# Tuning a minibinder against a Massilia exoribonuclease

The target is a 3'-5' exoribonuclease from Massilia.

Target sequence: MLIFLDTEFTSLEEPYLVSAGLVAGDRELYFELAGVSPEICSPFVQTTVLPLLGGPVLEPIEVSRQLAKFLESCSPSVTFFCDAPSYDIVLLTPFLPSDLRWKFAVPSFRDHPSEQFFNQTQEEAFANGLRRHHALDDAKALAAAWAKVDLP

Starting binder: LPSTKDLFILFALLLYYVPEESDHMTVYEPRVNKNLSEEERERIAEILERNGIDADEVFAAVDGFDEDDDDDEKDEAAMKIYDLLKPLVFR

Structure prediction before any mutation:
Amino acid sequence: MLIFLDTEFTSLEEPYLVSAGLVAGDRELYFELAGVSPEICSPFVQTTVLPLLGGPVLEPIEVSRQLAKFLESCSPSVTFFCDAPSYDIVLLTPFLPSDLRWKFAVPSFRDHPSEQFFNQTQEEAFANGLRRHHALDDAKALAAAWAKVDLP
Amino acid sequence: LPSTKDLFILFALLLYYVPEESDHMTVYEPRVNKNLSEEERERIAEILERNGIDADEVFAAVDGFDEDDDDDEKDEAAMKIYDLLKPLVFR
């Protein structure tokens, strides 16, 4: 089962999770981590990510509980679809339920027209109201683009 | 909380990913790295111990499966590594 995932995090040097968005079909989960102060965020994160935050703000244990509930219907295995997974997976992993079998996928295209269509669909989603650099809206843009490209 | 940098280093040393290409995506399956040098093992042990994680338990998971085991057993070994490293974040 594909779950579209995006995270925002404080900086490349000392990455702490700021927010995460997950989309699975019609279902979505969004949260922001409690205890993250603006002063540990990079200038880019302060100017592009933090102004888009609006809750819900969760303590780490509640993040884990909501993730477990969201993922319980995805048994036995989950594939996290990420545009750039190297941070998303590592930062999300501590909150994932035990015994979850998971892997990740990235978009990859053998033909330029399919890649262009995927990218254009994401840009249209942002032009039509999704907020770039918001974790849930970035995940929704991925989901919309994948749905258009994966058509039979 | 331990440094998240330690978590990134441990994942980079303990795991690798097997790609499987399909139409319009590549799926990556995590695998445990069994080709650790003695220097890498010492570095991993130092990081684990300064973060309060039993290095012997982690290496038991690394050494506890055969390269000839099926994909389900290899997946389970990789997931066990992830589970053992969770205390680095929530300690």
């Amino acid at each position: 089962m594909l779950i579209f995932l995006d995270t925002e995090f404080t900086s490349l040097e000392e990455p702490y999770l700021v927010s995460a968005g997950l989309v699975a079909g019609d279902r979505e989960l969004y949260f922001e981590l409690a205890g993250v102060s603006p002063e540990i965020c990079s200038p880019f994160v302060q100017t592009t990510v933090l102004p888009l935050l609006g809750g819900p703000v969760l303590e780490p244990i509640e993040v884990s509980r909501q993730l477990a509930k969201f993922l319980e219907s995805c048994s036995p295995s989950v594939t996290f679809f990420c545009d750039a997974p190297s941070y998303d997976i590592v930062l999300l992993t501590p909150f994932l339920p035990s015994d979850l079998r998971w892997k990740f996928a990235v978009p990859s295209f053998r033909d330029h027209p399919s890649e262009q269509f995927f990218n254009q669909t994401q840009e249209e989603a942002f032009a039509n109201g999704l907020r770039r650099h918001h974790a849930l809206d970035d995940a929704k843009a991925l989901a919309a683009a994948w749905a258009k490209v994966d058509l039979p | 909380l331990p440094s998240t940098k330690d978590l990134f280093i441990l994942f980079a040393l303990l795991l690798y990913y097997v790609p499987e290409e399909s139409d319009h995506m590549t799926v990556y399956e995590p695998r445990v790295n069994k080709n650790l040098s003695e220097e890498e093992r010492e570095r991993i042990a130092e990081i684990l111990e300064r973060n309060g994680i039993d290095a012997d338990e982690v290496f038991a998971a690394v050494d506890g499966f055969d390269e000839d085991d099926d994909d389900d057993e290899k997946d389970e070994a990789a997931m066990k590594i992830y589970d053992l490293l969770k205390p680095l974040v929530f300690r």

All structures and outcomes here are computed predictions, with no experimental confirmation.

## 1. Positions 4 and 27

Q: If the binder carried threonine 4 to valine and valine 27 to alanine, would it bind more strongly?

A: No, predicted binding stays about the same. In helix 1, Val4 gives up a hydrogen bond to the backbone of target Pro15 but rests against Pro15 and Tyr16. In strand 2, the smaller Ala27 lets go of target Lys103, and binder Glu76 also loses its salt bridge to target Arg101. These contacts appear dispensable, and the starting binder remains the working design.

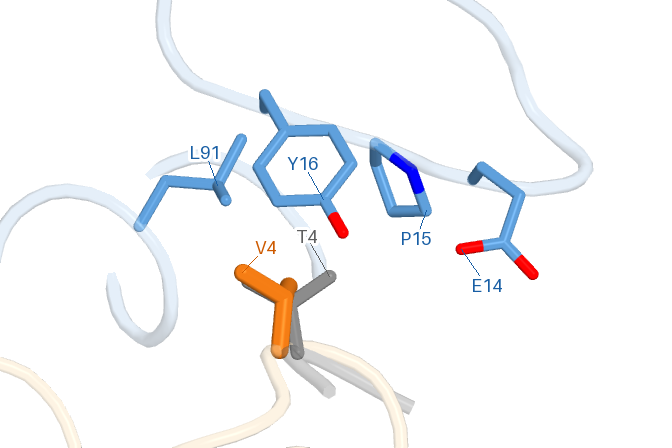
Threonine 4 to valine near target Pro15 and Tyr16, with the old side chain gray, the new one orange and target residues blue. Each close-up shows one of several predicted models, with close polar atoms joined by dashes; only those that persist from model to model count as bonds in the text.

## 2. Position 83

Q: What verdict would you give aspartate 83 to asparagine?

A: Neutral; predicted binding is flat. This helix 4 substitution removes a negative charge near the target's negative Asp99 and adds a hydrogen bond to the backbone of Ser98. The chemistry looks appealing, but the repulsion may have cost little to begin with.

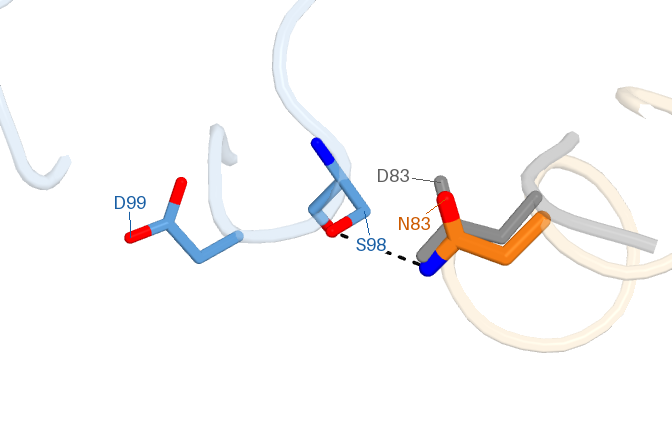
Aspartate 83 to asparagine beside target Ser98 and Asp99.

## 3. Positions 76 and 86

Q: Do glutamate 76 to serine and lysine 86 to arginine together compromise binding?

A: No, modelled binding is intact. Both sit in helix 4. Ser76 drops the salt bridge to target Arg101, while Arg86 keeps a hydrogen bond to the backbone of target Leu96 and trades packing against Pro94 for a bond to its backbone.

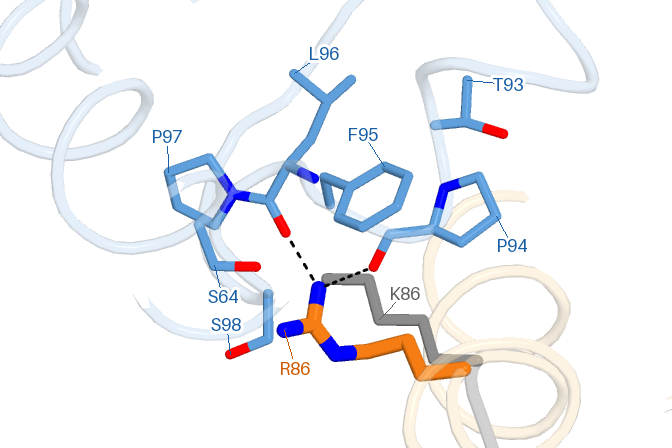
Lysine 86 to arginine near target Pro94, Leu96 and Ser98.

## 4. Position 90

Q: Does phenylalanine 90 to glycine hurt binding?

A: No, predicted binding is essentially unchanged. The ring lies against target Pro60, Pro94 and Phe95, and glycine keeps none of those contacts. Sitting in the binder's tail, it may be too loosely held to contribute much.

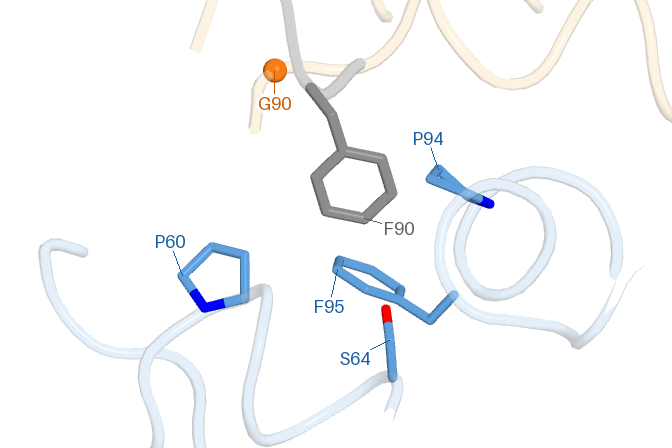
Phenylalanine 90 to glycine near target Pro60, Pro94 and Phe95.

## 5. Position 24

Q: Does histidine 24 to tyrosine favour binding or disfavour it?

A: Neither, the prediction suggests. Either ring in this binder loop nestles against target Phe109, Trp146 and Val149, and the backbone hydrogen bond with Ser108 persists. A hydrogen bond to target Ser114 becomes simple packing, with no evident cost.

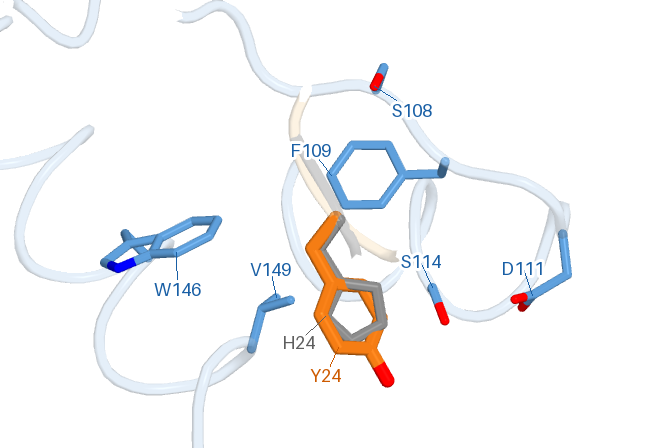
Histidine 24 to tyrosine among target Phe109, Ser114, Trp146 and Val149.

## 6. Position 82

Q: If the binder carried tyrosine 82 to phenylalanine, would binding get stronger?

A: Yes, it is predicted to strengthen. The helix 4 ring still meets target Thr93 and Trp102, now without its hydroxyl, so this spot may prefer a wholly nonpolar group. Binder Leu7 also gains contact with target Pro94, and binder Lys86 forms a hydrogen bond to target Ser98. This mutant becomes the working design.

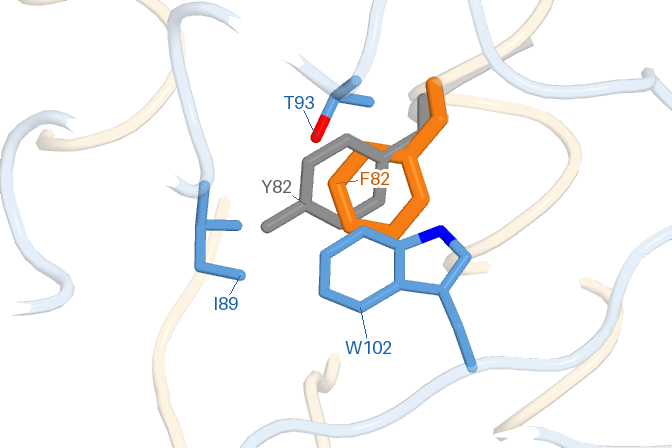
Tyrosine 82 to phenylalanine beside target Ile89, Thr93 and Trp102.

## 7. Position 88

Q: What is the verdict on leucine 88 to isoleucine?

A: Favourable; computed binding goes up. Neither side chain makes lasting contact with the target from this helix 4 position. A hydrogen bond from binder His24 to target Ser114 reappears elsewhere, but the contacts offer no clear explanation. Ile88 joins the working design.

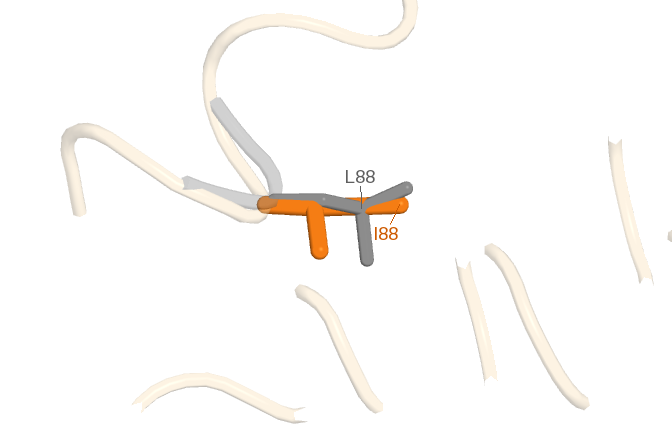
Leucine 88 to isoleucine, with no target residue near enough to draw.

## 8. Positions 4 and 89

Q: Do threonine 4 to leucine and valine 89 to leucine compromise binding?

A: Yes, predicted binding is severely compromised. Leu4 reaches target Leu91 but loses Tyr16 and the hydrogen bond to Pro15. In helix 4, Leu89 keeps target Pro94 but loses Phe95, and binder Phe11 comes away from target Thr93. Val4 gave up the same hydrogen bond harmlessly, so added bulk is a likelier cause, though neither substitution can be singled out.

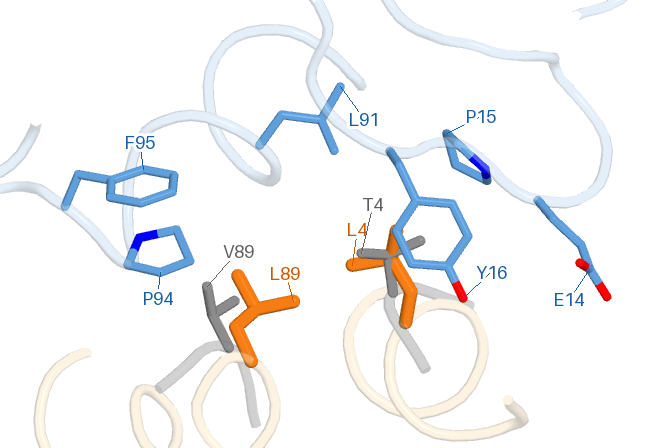
Threonine 4 to leucine and valine 89 to leucine, with target Pro15, Tyr16, Leu91, Pro94 and Phe95.

## 9. Position 82

Q: Does phenylalanine 82 to tyrosine hurt binding?

A: Yes, it hurts predicted binding. With the hydroxyl restored, the ring keeps target Trp102 but loses Thr93. The original tyrosine touched both and still fared worse than phenylalanine, so the cost of putting a polar group here is the more consistent explanation. Phe82 stays.

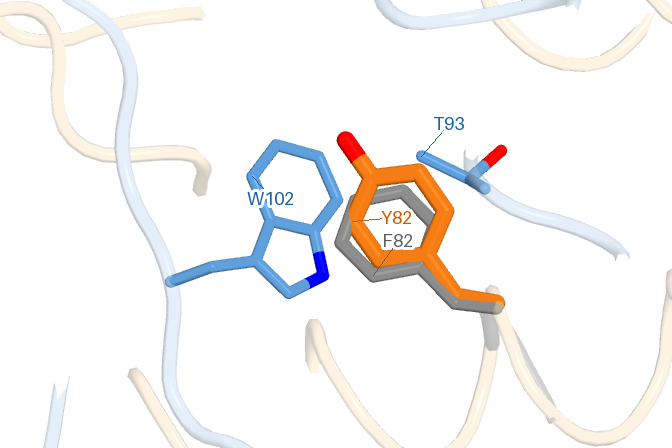
Phenylalanine 82 to tyrosine beside target Thr93 and Trp102.

## 10. Position 76

Q: Does glutamate 76 to glycine favour binding or disfavour it?

A: Neither, going by the prediction. In the working design Glu76 only grazes target Arg101, and glycine does likewise. As with serine earlier, the negative charge seems optional.

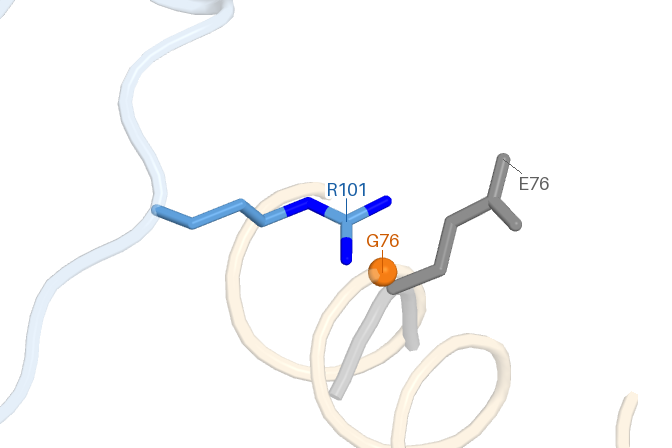
Glutamate 76 to glycine near target Arg101.

## 11. Position 1

Q: Would leucine 1 to threonine make binding stronger?

A: No, it is predicted to weaken instead. Both residues touch target Tyr16 from the tip of the chain, but hydrogen bonds vanish from binder Pro2, Thr4 and Asp83 to target Tyr16, Pro15 and Ser98, respectively. The larger, greasier leucine may help seat the start of the binder, and it is kept.

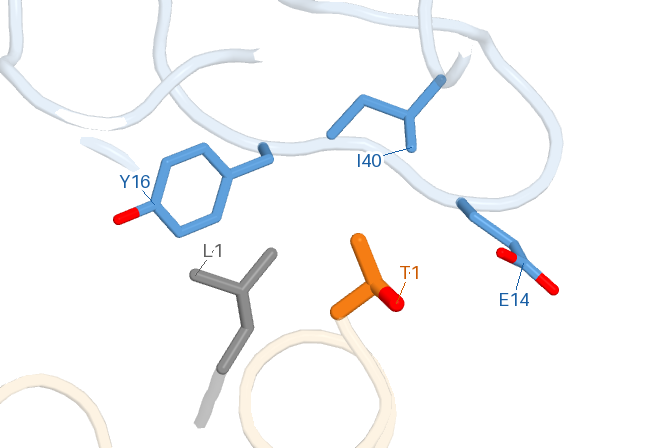
Leucine 1 to threonine near target Glu14, Tyr16 and Ile40, with the old binder overlaid on the new pose.

## 12. Positions 7 and 76

Q: What verdict would you give leucine 7 to isoleucine with glutamate 76 to proline?

A: Very unfavourable; modelled binding falls sharply. In helix 1, Ile7 holds target Val90 but loses Pro94. Pro76 sits clear of the target, and binder Glu29 loses its salt bridge to target Lys103. Isoleucine's branching may fit poorly, proline may distort helix 4, or both.

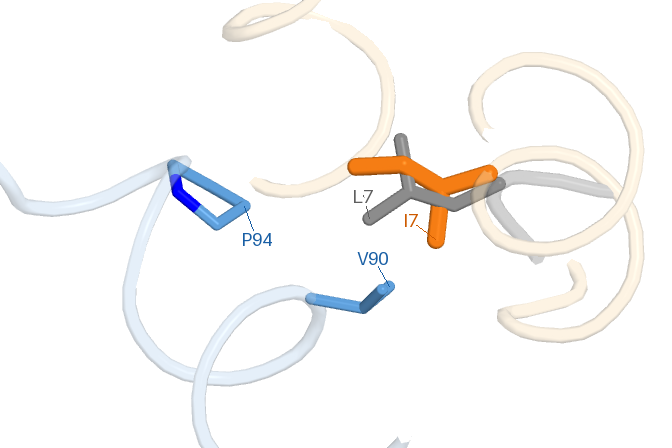
Leucine 7 to isoleucine beside target Val90 and Pro94.

## 13. Positions 79 and 87

Q: Do methionine 79 to phenylalanine and proline 87 to alanine compromise binding?

A: They don't; they strengthen it in the prediction. Phe79 lies against target Arg101 and Trp102 as methionine did, and a flat ring may suit their flat side-chain groups better. Position 87 has no lasting target contact either way, but removing proline could steady helix 4. The credit cannot be divided, and both enter the working design.

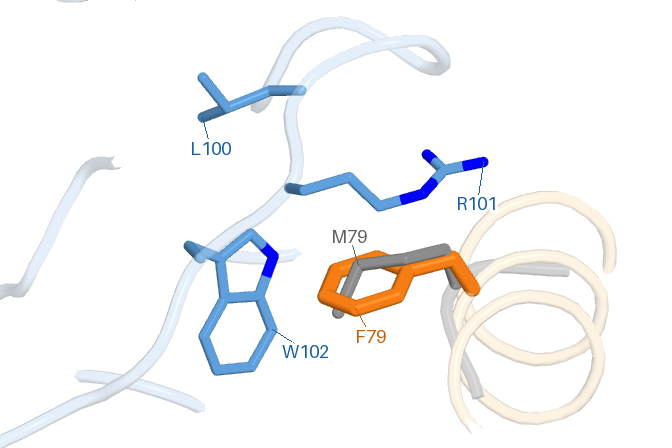
Methionine 79 to phenylalanine beside target Leu100, Arg101 and Trp102.

## 14. Positions 4 and 24

Q: Do threonine 4 to serine and histidine 24 to leucine hurt binding?

A: No, computed binding is essentially unchanged. Serine retains a hydroxyl and the hydrogen bond to target Pro15, while leucine covers the same hydrophobic patch as histidine. The salt bridge with target Arg110 passes from binder Glu21 to binder Asp23.

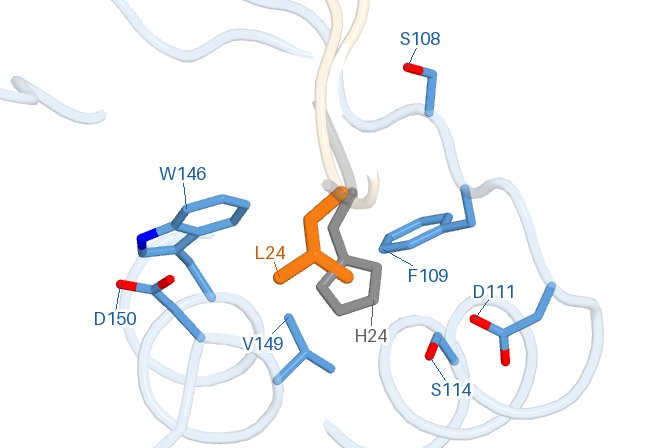
Histidine 24 to leucine among target Phe109, Trp146 and Val149.

## 15. Position 7

Q: Does leucine 7 to valine favour binding or disfavour it?

A: It disfavours predicted binding. Leucine spans target Val90 and Pro94, whereas valine only brushes Val90. Both are hydrophobic, so the shorter reach probably explains the loss.

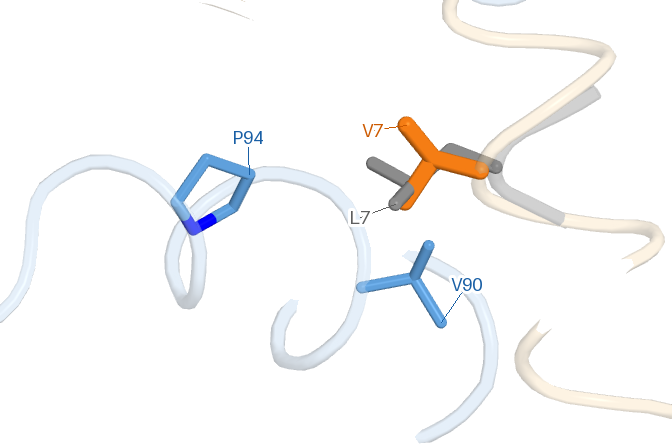
Leucine 7 to valine beside target Val90 and Pro94.

## 16. Position 7

Q: If the binder carried leucine 7 to lysine, would binding get stronger?

A: No, it is predicted to become far weaker. Lysine touches target Val90 but not Pro94, and it likely pays for bringing a charge onto a nonpolar surface. New contacts from binder Thr4 to target Glu14 and Pro15 do not compensate. Leu7 stays.

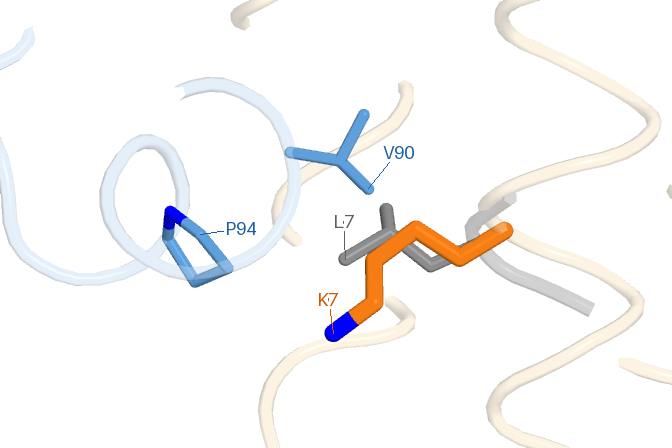
Leucine 7 to lysine beside target Val90 and Pro94.

## 17. Position 86

Q: What is the verdict on lysine 86 to arginine alone?

A: Neutral; modelled binding is flat. Arginine adds a hydrogen bond to the backbone of target Pro94 and keeps the one to Leu96, but binder positions 83 and 86 both lose theirs to target Ser98. The exchange appears to balance out.

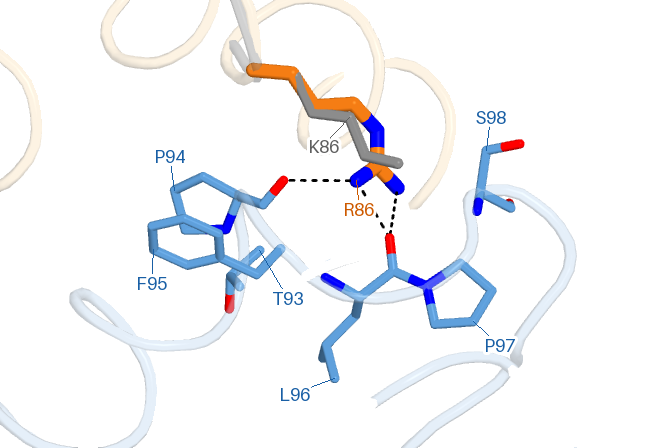
Lysine 86 to arginine alongside target Pro94, Leu96 and Ser98.

## 18. Positions 24 and 27

Q: Do histidine 24 to tryptophan and valine 27 to methionine compromise binding?

A: No, predicted binding is intact. Trp24 keeps histidine's contacts and adds target Ser114, while position 27 switches from target Lys103 to Thr79. Binder Glu21 loses its salt bridge to target Arg110. This region seems to accept larger side chains without rewarding them, and the working design stands.

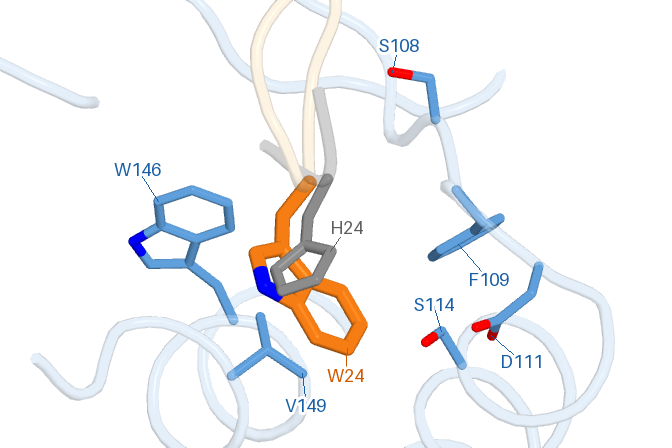
Histidine 24 to tryptophan among target Phe109, Ser114, Trp146 and Val149.

## The resulting design

The best design is mutant 13, which carries methionine 79 to phenylalanine, tyrosine 82 to phenylalanine, proline 87 to alanine and leucine 88 to isoleucine, all in helix 4. Its predicted binding is far better than the starting binder's, and its interface is modelled with confidence.

Final sequence: LPSTKDLFILFALLLYYVPEESDHMTVYEPRVNKNLSEEERERIAEILERNGIDADEVFAAVDGFDEDDDDDEKDEAAFKIFDLLKAIVFR

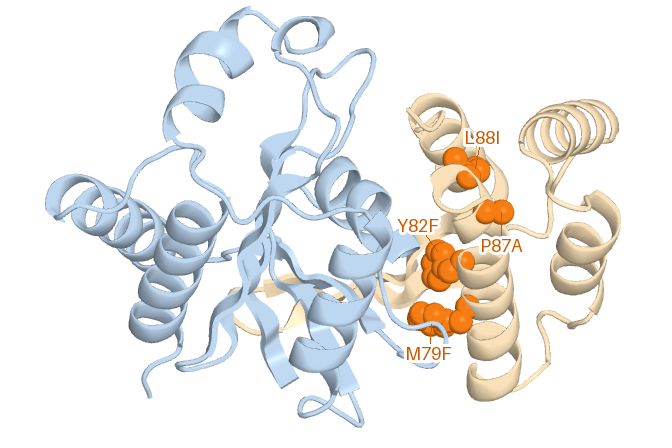
The final complex, with the target pale blue, the binder pale orange and side chains that differ from the start as orange spheres.

## What this target wants

The predictions favour well-fitted nonpolar side chains against target Val90, Thr93, Pro94 and Trp102. That means leucine at binder position 7 and phenylalanine over tyrosine at 82. They also favour Phe79 together with Ala87, isoleucine at 88 for reasons the contacts leave open, and Leu1 against target Tyr16.

Other parts of the modelled interface are never substituted, so their importance is inferred. Binder Phe8 and Phe11 cover the surface around target Val90, while binder Met25, Thr26 and Tyr28 pair backbone to backbone with target Ser108, Val106 and Phe104.

There is more freedom at binder position 24, which accepts aromatic residues or leucine, and at 86, which takes lysine or arginine. Position 27 tolerates alanine or methionine, and the ring at 90 and the charges at 76 and 83 appear optional.

The predictions argue against a shorter or charged side chain at binder position 7, a hydroxyl on the ring at 82 and threonine at 1. They also strongly disfavour pairing Leu4 with Leu89, or Ile7 with Pro76.